The site on the Drosophila melanogaster TBC1 domain family member whacked (wkd) posed a problem of mixed chemistry. Its leucines lay among acidic and basic side chains, so a nanobody had to cover hydrocarbon without stranding charges away from water. All structures and outcomes described here were computed, from predicted complexes assessed at their interface, and none was measured.

Target sequence: MATAPRSLDTISLCSTVSSCPDRNGFYGGFQRTDKPKEPLSKAQIIAREKKWLYMIDNWSIYMSKNYKKIRDRCRKGIPKSVRPKAWFYLSGAYLLKKKNPNVYNELLEKPGNPTTIEEIKKDKHRQFPFHEMFLDEQKVGQIELFNVLKAYSIYNPKVGFCQAQAPIAAFLLMHLPAEDAFWVFVSVCDVYLQDYFIPGLEVIQNDAGILEGLLKKTCPPVYRHLQKHKVEPLLYMTDWFLCAMTRTLPWETLLRVWDCFLAEGIRVIFKVALVIIGASLSRHKVRKTCTGLCETLAVLRSPEEHIVEEEFIINNMMRLNLRVEDFQIEHTRQKARRAKQKAQQEAESSGSGNGHRRNMPTL

Starting nanobody, numbered sequentially rather than by an antibody scheme: QVQLQESGGGLVQPGGSLRLSCAASGFTFSEYWMSWVRQAPGEGREWVSSISGSGGSTYYADSVKGRFTIARDNVKNTLYLLMDSLKSDDTAVYYCAKDTSEYFLGDFDYWGQGTQVTVSS

Predicted complex (target, then binder):
């Protein structure tokens, strides 16, 4: 949930983005910001911890009557000591666990789909391979990762297992006990990233279109460059969105983005993506080297270190002039586009007389 | 040594059909996303279609949706592109590309030499 927007005026955003380079010569409104170099004092950390614990003790009141306070404190960053408990509450997992006290253990006792179990076993070894928790098959981390993914596949058989889910589950297990991590994982997959993991991945294709429309609004020169070179957004954004940035951002930035993501939802992922795209391609000399598909994808997959720094991402994400209405406009545009595509496909199918081209011939 | 070899291109009239093949070797074919990318004369490369390692997920560029079908045979290590209702705009060299990622799309590390498709009246 973003702060109420000033206007639905796309022209205003285009003018801001296209006419004013930042201090380092970047168009698109992305500027390197000075951040405090000074770490918080011990007293400041304790004060923030106390405020968070108080909010957690009064969670239903804050969620119903003072959500803005929760959001603003997430944007400042959740103190490390309280972050796991804060995520448990922010995600709504505390309610899921309370309403389902035996379900996780019951799911673990079930055998699961044999094919799905094999896919999970194959994929779990790839998660955070440099982290001690996941290096050894016999370590608790690998066992817990398997258990959470297996339990989820039984819990939501419509999805089963999508490989993109493993980094999310592993990330949560680095912060939370297994059952708590499971319920946060359920919330993330079923609410925050609703329908993302259904086979066919149709929802992510829609969100690629929304991202493209938002890029046109926030960074017109970068949008025009990608259009000119036919760089489809699905090619660079899929792992960013499906994995909720867990494979994309440095550790400290990832933690801060997730503090915001669990409070504000998928719009945070869109905003982070826009910052990465805009900042990576805002300089004309960089765009000159990105004259083709592969060169452009390489730049977007390996953003410069300063672009993915904590303060750069959070500050520029906040400076994007995007409101809930802007996302609604793009959602409507994509709905209309899909309806037009369905009508075209129906007309072509009727005209051809062959309605079964989608089936693979026996080879 | 990763090797990709396209075949099946040729000259065809508008409205015609072709099947392209890409023989793959030197890697575990079934574990990687595979893509078709084309390049028309005087143009940059344009992504056409992609398929997941298992074959369970497919993606198509808007320009070919409903006309082209991507497929793979993981026993024969072969990628296919079935092209129907061909138009003059489909004239290009078609490349088979391997993704570096085992479950994500967009980071192509190996390419075939390409096969020419010409659609002319």
């Amino acid at each position: 949930m973003a702060t109420a927007p000033r206007s639905l005026d796309t022209i205003s955003l285009c003018s801001t983005v296209s006419s004013c380079p930042d201090r380092n010569g970047f168009y698109g409104g992305f500027q390197r910001t000075d951040k405090p170099k000074e770490p918080l004092s011990k007293a400041q950390i304790i004060a923030r911890e106390k405020k968070w614990l108080y909010m957690i003790d009064n969670w239903s009141i804050y969620m119903s009557k003072n959500y803005k306070k929760i959001r603003d404190r997430c944007r400042k960053g959740i103190p490390k000591s309280v972050r796991p408990k804060a995520w448990f509450y922010l995600s709504g997992a505390y309610l899921l666990k309370k309403k389902n006290p035996n379900v996780y253990n019951e799911l673990l006792e079930k055998p699961g789909n044999p094919t799905t179990i094999e896919e999970i076993k194959k994929d779990k070894h790839r998660q955070f391979p440099f982290h001690e928790m996941f290096l050894d098959e016999q370590k608790v981390g690998q066992i817990e990762l398997f258990n959470v993914l297996k339990a989820y596949s039984i819990y939501n058989p419509k999805v089963g297992f999508c490989q993109a889910q493993a980094p999310i589950a592993a990330f949560l297990l680095m912060h939370l006990p297994a059952e708590d991590a499971f319920w946060v994982f359920v919330s993330v997959c079923d609410v925050y990233l609703q329908d993302y993991f259904i086979p066919g991945l149709e929802v992510i294709q829609n969100d690629a279109g929304i991202l493209e429309g938002l890029l046109k609004k926030t960074c017109p020169p970068v949008y025009r460059h990608l259009q000119k070179h036919k760089v489809e957004p699905l090619l660079y954004m899929t792992d960013w969105f499906l994995c909720a940035m867990t494979r994309t951002l440095p550790w400290e930035t990832l933690l801060r983005v997730w503090d915001c993501f669990l409070a504000e939802g998928i719009r945070v992922i869109f905003k982070v993506a826009l910052v990465i795209i805009g900042a990576s391609l805002s300089r004309h000399k960089v765009r000159k080297t990105c004259t083709g598909l592969c060169e452009t994808l390489a730049v977007l997959r390996s953003p410069e270190e300063h672009i993915v720094e904590e303060e750069f991402i959070i500050n520029n994400m906040m400076r994007l002039n995007l409101r809930v209405e802007d996302f609604q406009i793009e959602h409507t545009r994509q709905k209309a586009r899909r309806a037009k595509q369905k009508a075209q496909q129906e007309a072509e199918s009727s005209g051809s007389g062959n309605g079964h081209r989608r089936n693979m011939p026996t080879l | 040594q990763v090797q990709l070899q396209e075949s099946g291109g040729g000259l065809v009239q508008p409205g015609g059909s072709l099947r392209l093949s890409c023989a793959a070797s030197g890697f575990t074919f079934s574990e990687y996303w595979m893509s078709w990318v084309r390049q028309a004369p005087g143009e940059g490369r344009e992504w056409v279609s992609s398929i997941s390692g298992s074959g369970g997920s497919t993606y198509y560029a808007d320009s070919v949706k409903g006309r082209f079908t991507i497929a793979r045979d993981n026993v024969k290590n072969t990628l296919y592109l079935l092209m129907d209702s061909l138009k003059s705009d489909d004239t290009a060299v078609y490349y088979c590309a391997k993704d570096t990622s085992e479950y994500f799309l967009g980071d192509f590390d190996y390419w075939g030499q390409g096969t020419q498709v010409t659609v002319s009246s």

## Variant 1: Y103S+L105Q

Y103S+L105Q was predicted to be neutral. It replaced an aromatic and an aliphatic side chain in CDR3 with polar ones, but neither this variant nor the starting nanobody could be placed reliably on the target. The start remained the incumbent, the best design so far.

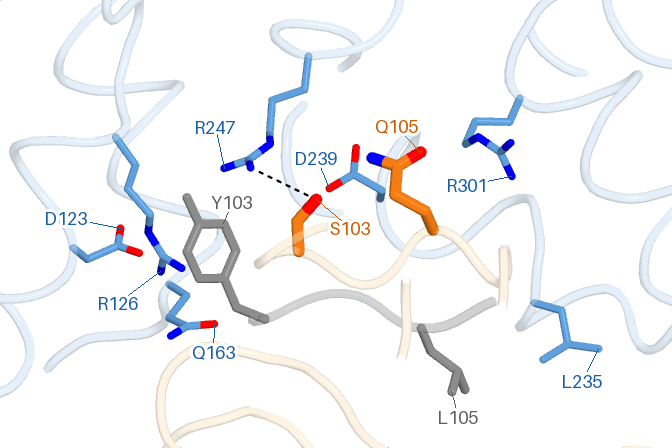
Y103S+L105Q near target Gln163, Asp239 and Arg247, with old side chains gray, new ones orange and target residues blue. Here and below, any dashes link polar atoms that lie close in one sampled model; only those that persist from model to model count as bonds in the text.

## Variant 2: T100Y

T100Y left predicted binding just as poor. With a large ring added to CDR3, the binding mode was still undefined, leaving no contacts to interpret. The substitution was dropped.

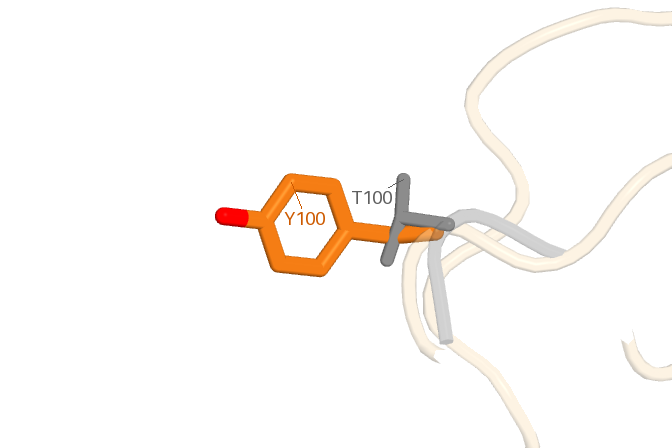
T100Y, with no target residue close enough to be drawn.

## Variant 3: S101Y+E102S+Y103E+F104Y+L105F

S101Y+E102S+Y103E+F104Y+L105F was predicted to improve binding greatly. The rewritten CDR3 now had a defined seat. Its Tyr101 lay against target Arg126 and Arg247, Ser102 hydrogen-bonded to Gln163, and Glu103 engaged both the Ala164 backbone and the charge of Arg247.

Binder Tyr104 met target Leu201, Thr238 and Leu242 while hydrogen-bonding to Asp239, and Phe105 covered Leu201, Leu234 and Leu235. Matching the polar and apolar patches probably explained the gain, though no substitution could be credited alone. All five were carried forward.

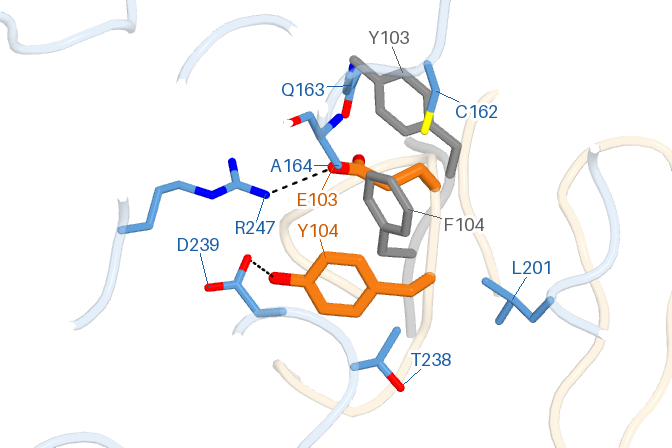
Y103E+F104Y near target Ala164, Leu201, Asp239 and Arg247, with the old binder laid onto the new pose.

## Variant 4: Y59F+Y104R

With Y59F+Y104R, the modelled interaction got weaker. In CDR2, Phe59 gave up the tyrosine's hydrogen bonds to the target backbone at Gly200 and Leu201, but reached Ile204 and Thr238 as the pose shifted. Binder Arg104 formed a salt bridge with target Asp239, yet lost the ring's leucine contacts and approached Arg247 and Arg301. Lost bonds and charge repulsion may both have contributed, and the incumbent stayed.

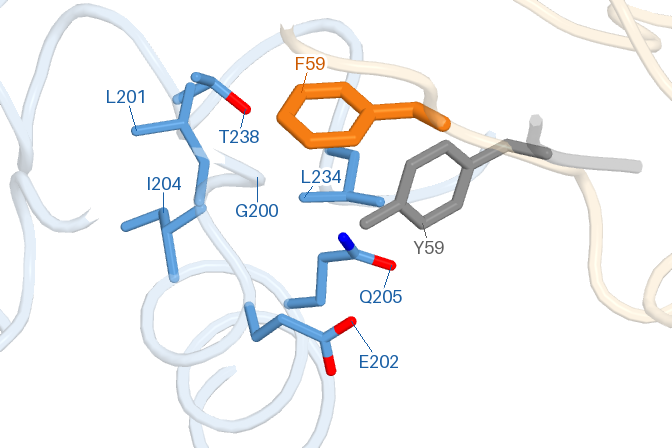
Y59F beside target Gly200, Leu201, Ile204 and Thr238.

## Variant 5: Y59F+D62K+E103W

Y59F+D62K+E103W performed about as well as the incumbent in silico. Framework Asp62 had sat near the like charge of target Glu232, whereas Lys62 paired with Glu212 and bonded to Glu232 through its backbone. Binder Trp103 lay against target Arg126, Gln163 and Arg247, forfeiting the glutamate's salt bridge, and Phe59 repeated its earlier trade. Gains and losses plausibly cancelled, and nothing was kept.

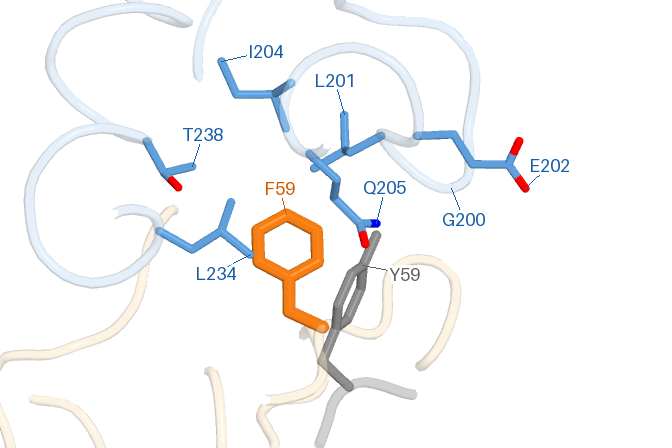
Y59F among target Leu201, Ile204, Gln205 and Leu234.

## Variant 6: W33L+E103Y

W33L+E103Y was predicted to be strongly deleterious and was discarded. In the incumbent, CDR1 Trp33 touched target Leu201 and Glu103 paired with Arg247. With both replaced, no reliable placement remained, so the damage could not be assigned to either.

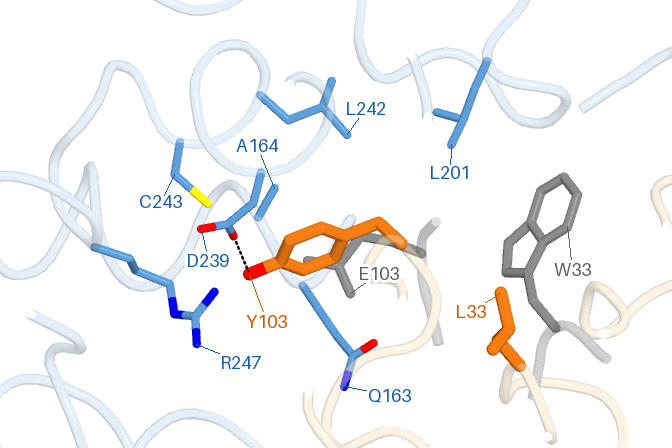
W33L+E103Y with target Gln163, Leu201 and Arg247.

## Variant 7: Y59F+D62K+E103W+F105L

Predicted binding hardly changed with Y59F+D62K+E103W+F105L. Phe59 and Lys62 behaved as in variant 5, but Trp103 now reached target Pro167 and Cys243 and hydrogen-bonded to Asp239. Binder Leu105 left the leucines that phenylalanine had covered, resting on target Asp239 with its backbone bonded to Arg301. Adding F105L thus rearranged the loop's contacts without evident net benefit, and the incumbent stood.

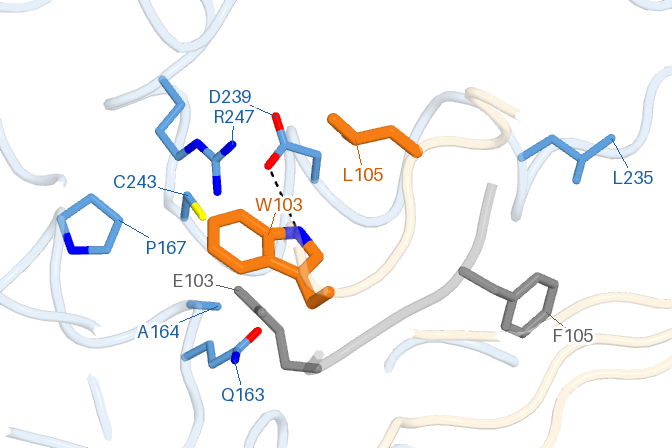
E103W+F105L near target Pro167, Leu235, Asp239 and Cys243.

## Variant 8: Y59F+S102E+E103W

Y59F+S102E+E103W underperformed badly in silico. Binder Glu102 exchanged serine's hydrogen bonds to target Gln163 for a salt bridge with Arg126, at the price of approaching Asp123. Trp103 lay on target Gln127, Gln163 and Arg247, and Phe59 again lacked its backbone bonds. Shedding so many polar anchors together may have been too costly, and the set was dropped.

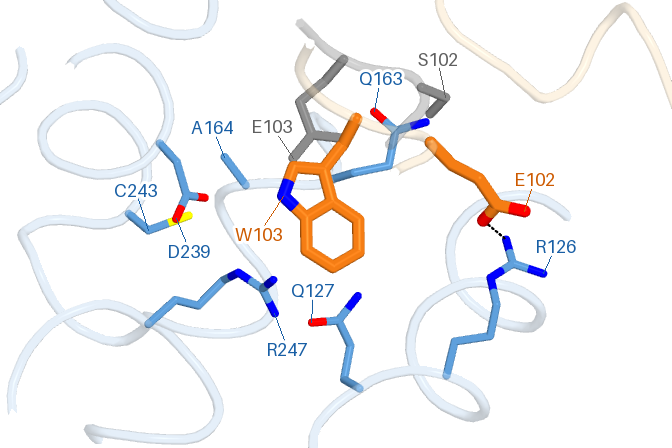
S102E+E103W near target Arg126, Gln127, Gln163 and Arg247.

## Variant 9: Y59F+D62K+Y104R+F105L

The modelled interaction got stronger with Y59F+D62K+Y104R+F105L. In a shifted pose, binder Lys62 paired with target Glu212, Phe59 sat against Leu201 and Leu234, and Leu105 touched Leu235. CDR2 Gly56 gained a backbone hydrogen bond to target Gly200, while Arg104 rested on Asp239, still near Arg301.

This was variant 4 plus D62K+F105L, so that pair turned a loss into a gain. Relief of repulsion at position 62 was a plausible contributor, although it had not sufficed in variants 5 and 7. All four substitutions entered the incumbent.

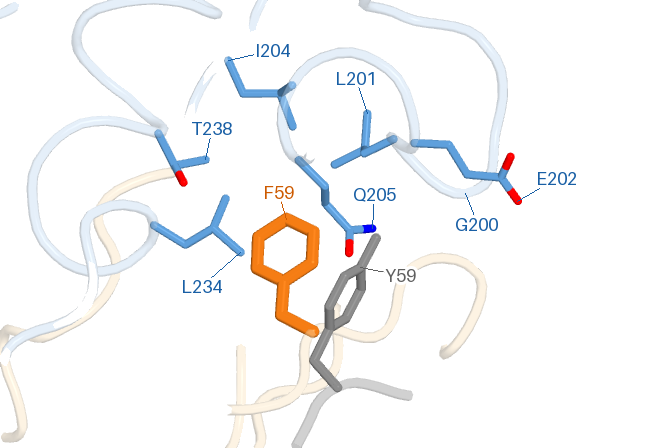
Y59F with target Leu201, Gln205, Leu234 and Thr238.

## Variant 10: S57Y+G106Y

S57Y+G106Y was predicted to impair binding severely. In CDR2, Tyr57 reached target Cys162 but left Gly200, while CDR3 Tyr106 added contacts with Leu234 and Leu235. The nanobody shifted, losing the bond from its Gly56 to Gly200 and the contact of its Trp33 with Leu201. The two rings probably disturbed a close fit that small residues had allowed, and neither was retained.

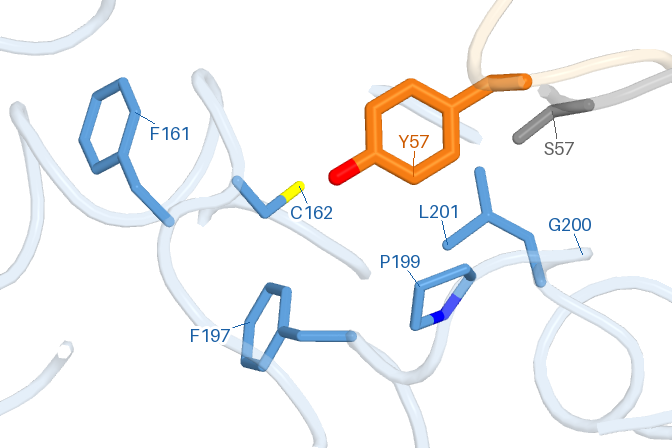
S57Y beside target Cys162, Gly200 and Leu201.

## Variant 11: F59M+E103D+R104Y+F108I

F59M+E103D+R104Y+F108I made the modelled interaction much weaker. The incumbent's Glu103 bridged target Arg126 and Arg247, whereas the shorter Asp103 paired with neither and stayed near Asp123. Binder Met59 lost target Thr238, and CDR3 position 108 was marginal before and after. Tyr104 hydrogen-bonded to target Asp239 and Arg247, apparently too little compensation for the losses. The incumbent was unchanged.

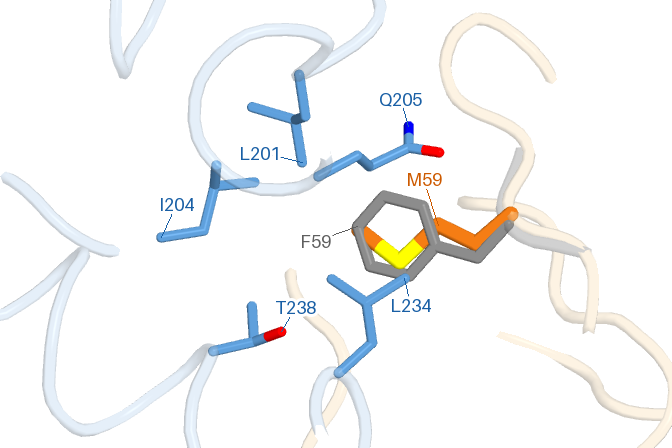
F59M among target Leu201, Gln205, Leu234 and Thr238.

## Variant 12: S52R+T100S+S102E+E103W

S52R+T100S+S102E+E103W outperformed the incumbent in silico. Binder Ser102 had only grazed target Arg126, but Glu102 took over the salt bridge with Arg247. Trp103 spread across target Cys162, Gln163, Ala164, Leu201, Asp239 and Leu242. CDR2 Arg52 made only glancing contacts, and Ser100 had no persistent partner.

The loop seemed to have divided the work, with charge at 102 and bulk at 103. The same pair had fared badly in variant 8, however, so any benefit probably depended on the surrounding substitutions. All four were carried forward.

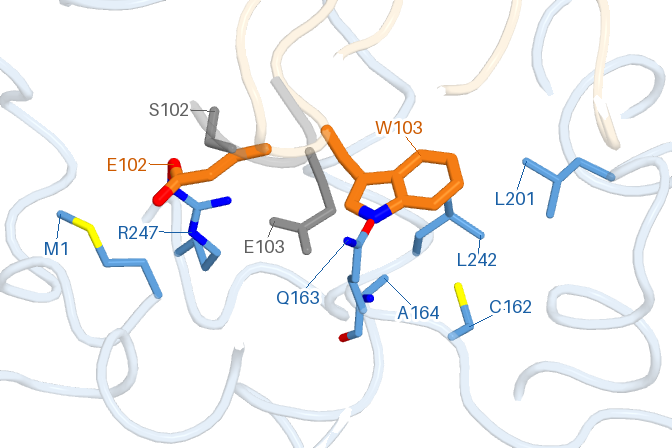
S102E+E103W near target Cys162, Leu201, Leu242 and Arg247.

## Variant 13: G106Y

On its own, G106Y was predicted to be deleterious. Where glycine had merely brushed the surface, the ring contacted target Leu293, Cys294 and Leu297. However, binder Leu105 lost target Leu235, and Glu102 no longer lay snugly against Arg247. The added bulk seemed to unsettle its loop neighbours, and glycine stayed.

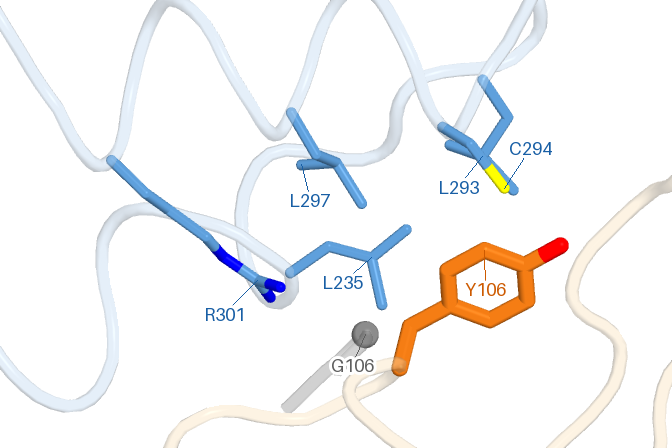
G106Y beside target Leu293, Cys294, Leu297 and Arg301.

## Variant 14: E31Q+R104E

E31Q+R104E underperformed in silico. In CDR1, Gln31 lost the salt bridge to target Lys122. Binder Glu104 paired with target Arg6 and Arg247 but sat near Asp239, and the shifted nanobody lost contacts with Gly200 and Arg126. Either substitution could have been responsible, and neither was kept.

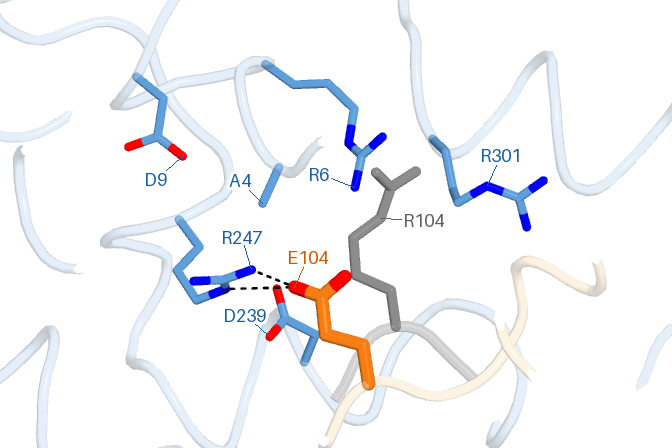
R104E near target Arg6, Asp239, Arg247 and Arg301.

## The final design

Variant 12 was the best overall, with a confidently modelled interface and far better predicted binding than the start.

Final sequence: QVQLQESGGGLVQPGGSLRLSCAASGFTFSEYWMSWVRQAPGEGREWVSSIRGSGGSTFYAKSVKGRFTIARDNVKNTLYLLMDSLKSDDTAVYYCAKDSYEWRLGDFDYWGQGTQVTVSS

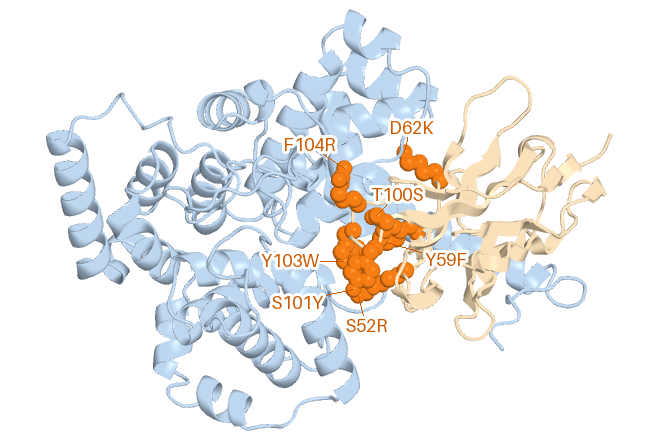
The final complex, with the target pale blue, the binder pale orange and side chains that differ from the start as orange spheres.

## What this target wanted

The predictions favored a CDR3 that matched charge and hydrocarbon side by side: Tyr101 against target Arg126, an acid reaching Arg247, Trp103 extending to Leu201 and Leu242, and an apolar residue at 105 on Leu235. Binder Arg104 by target Asp239, like Trp103, was favored only in certain combinations.

Elsewhere, the preferred design placed aromatic Trp33 and Phe59 on target Leu201 and bonded Gly56 to the Gly200 backbone. Binder Glu31, Glu46 and Lys62 complemented target Lys122, Lys230 and Glu212, respectively. The framework added further packing, with Trp47 on target Leu235 and Tyr80 and Leu82 on Met360.

The predictions disfavored tyrosine in place of Gly106. Less certainly, because these came with other substitutions, they argued against enlarging Ser57, shrinking Trp33, neutralizing Glu31, or putting aspartate at 103 or glutamate at 104. New contacts were best judged alongside those they displaced.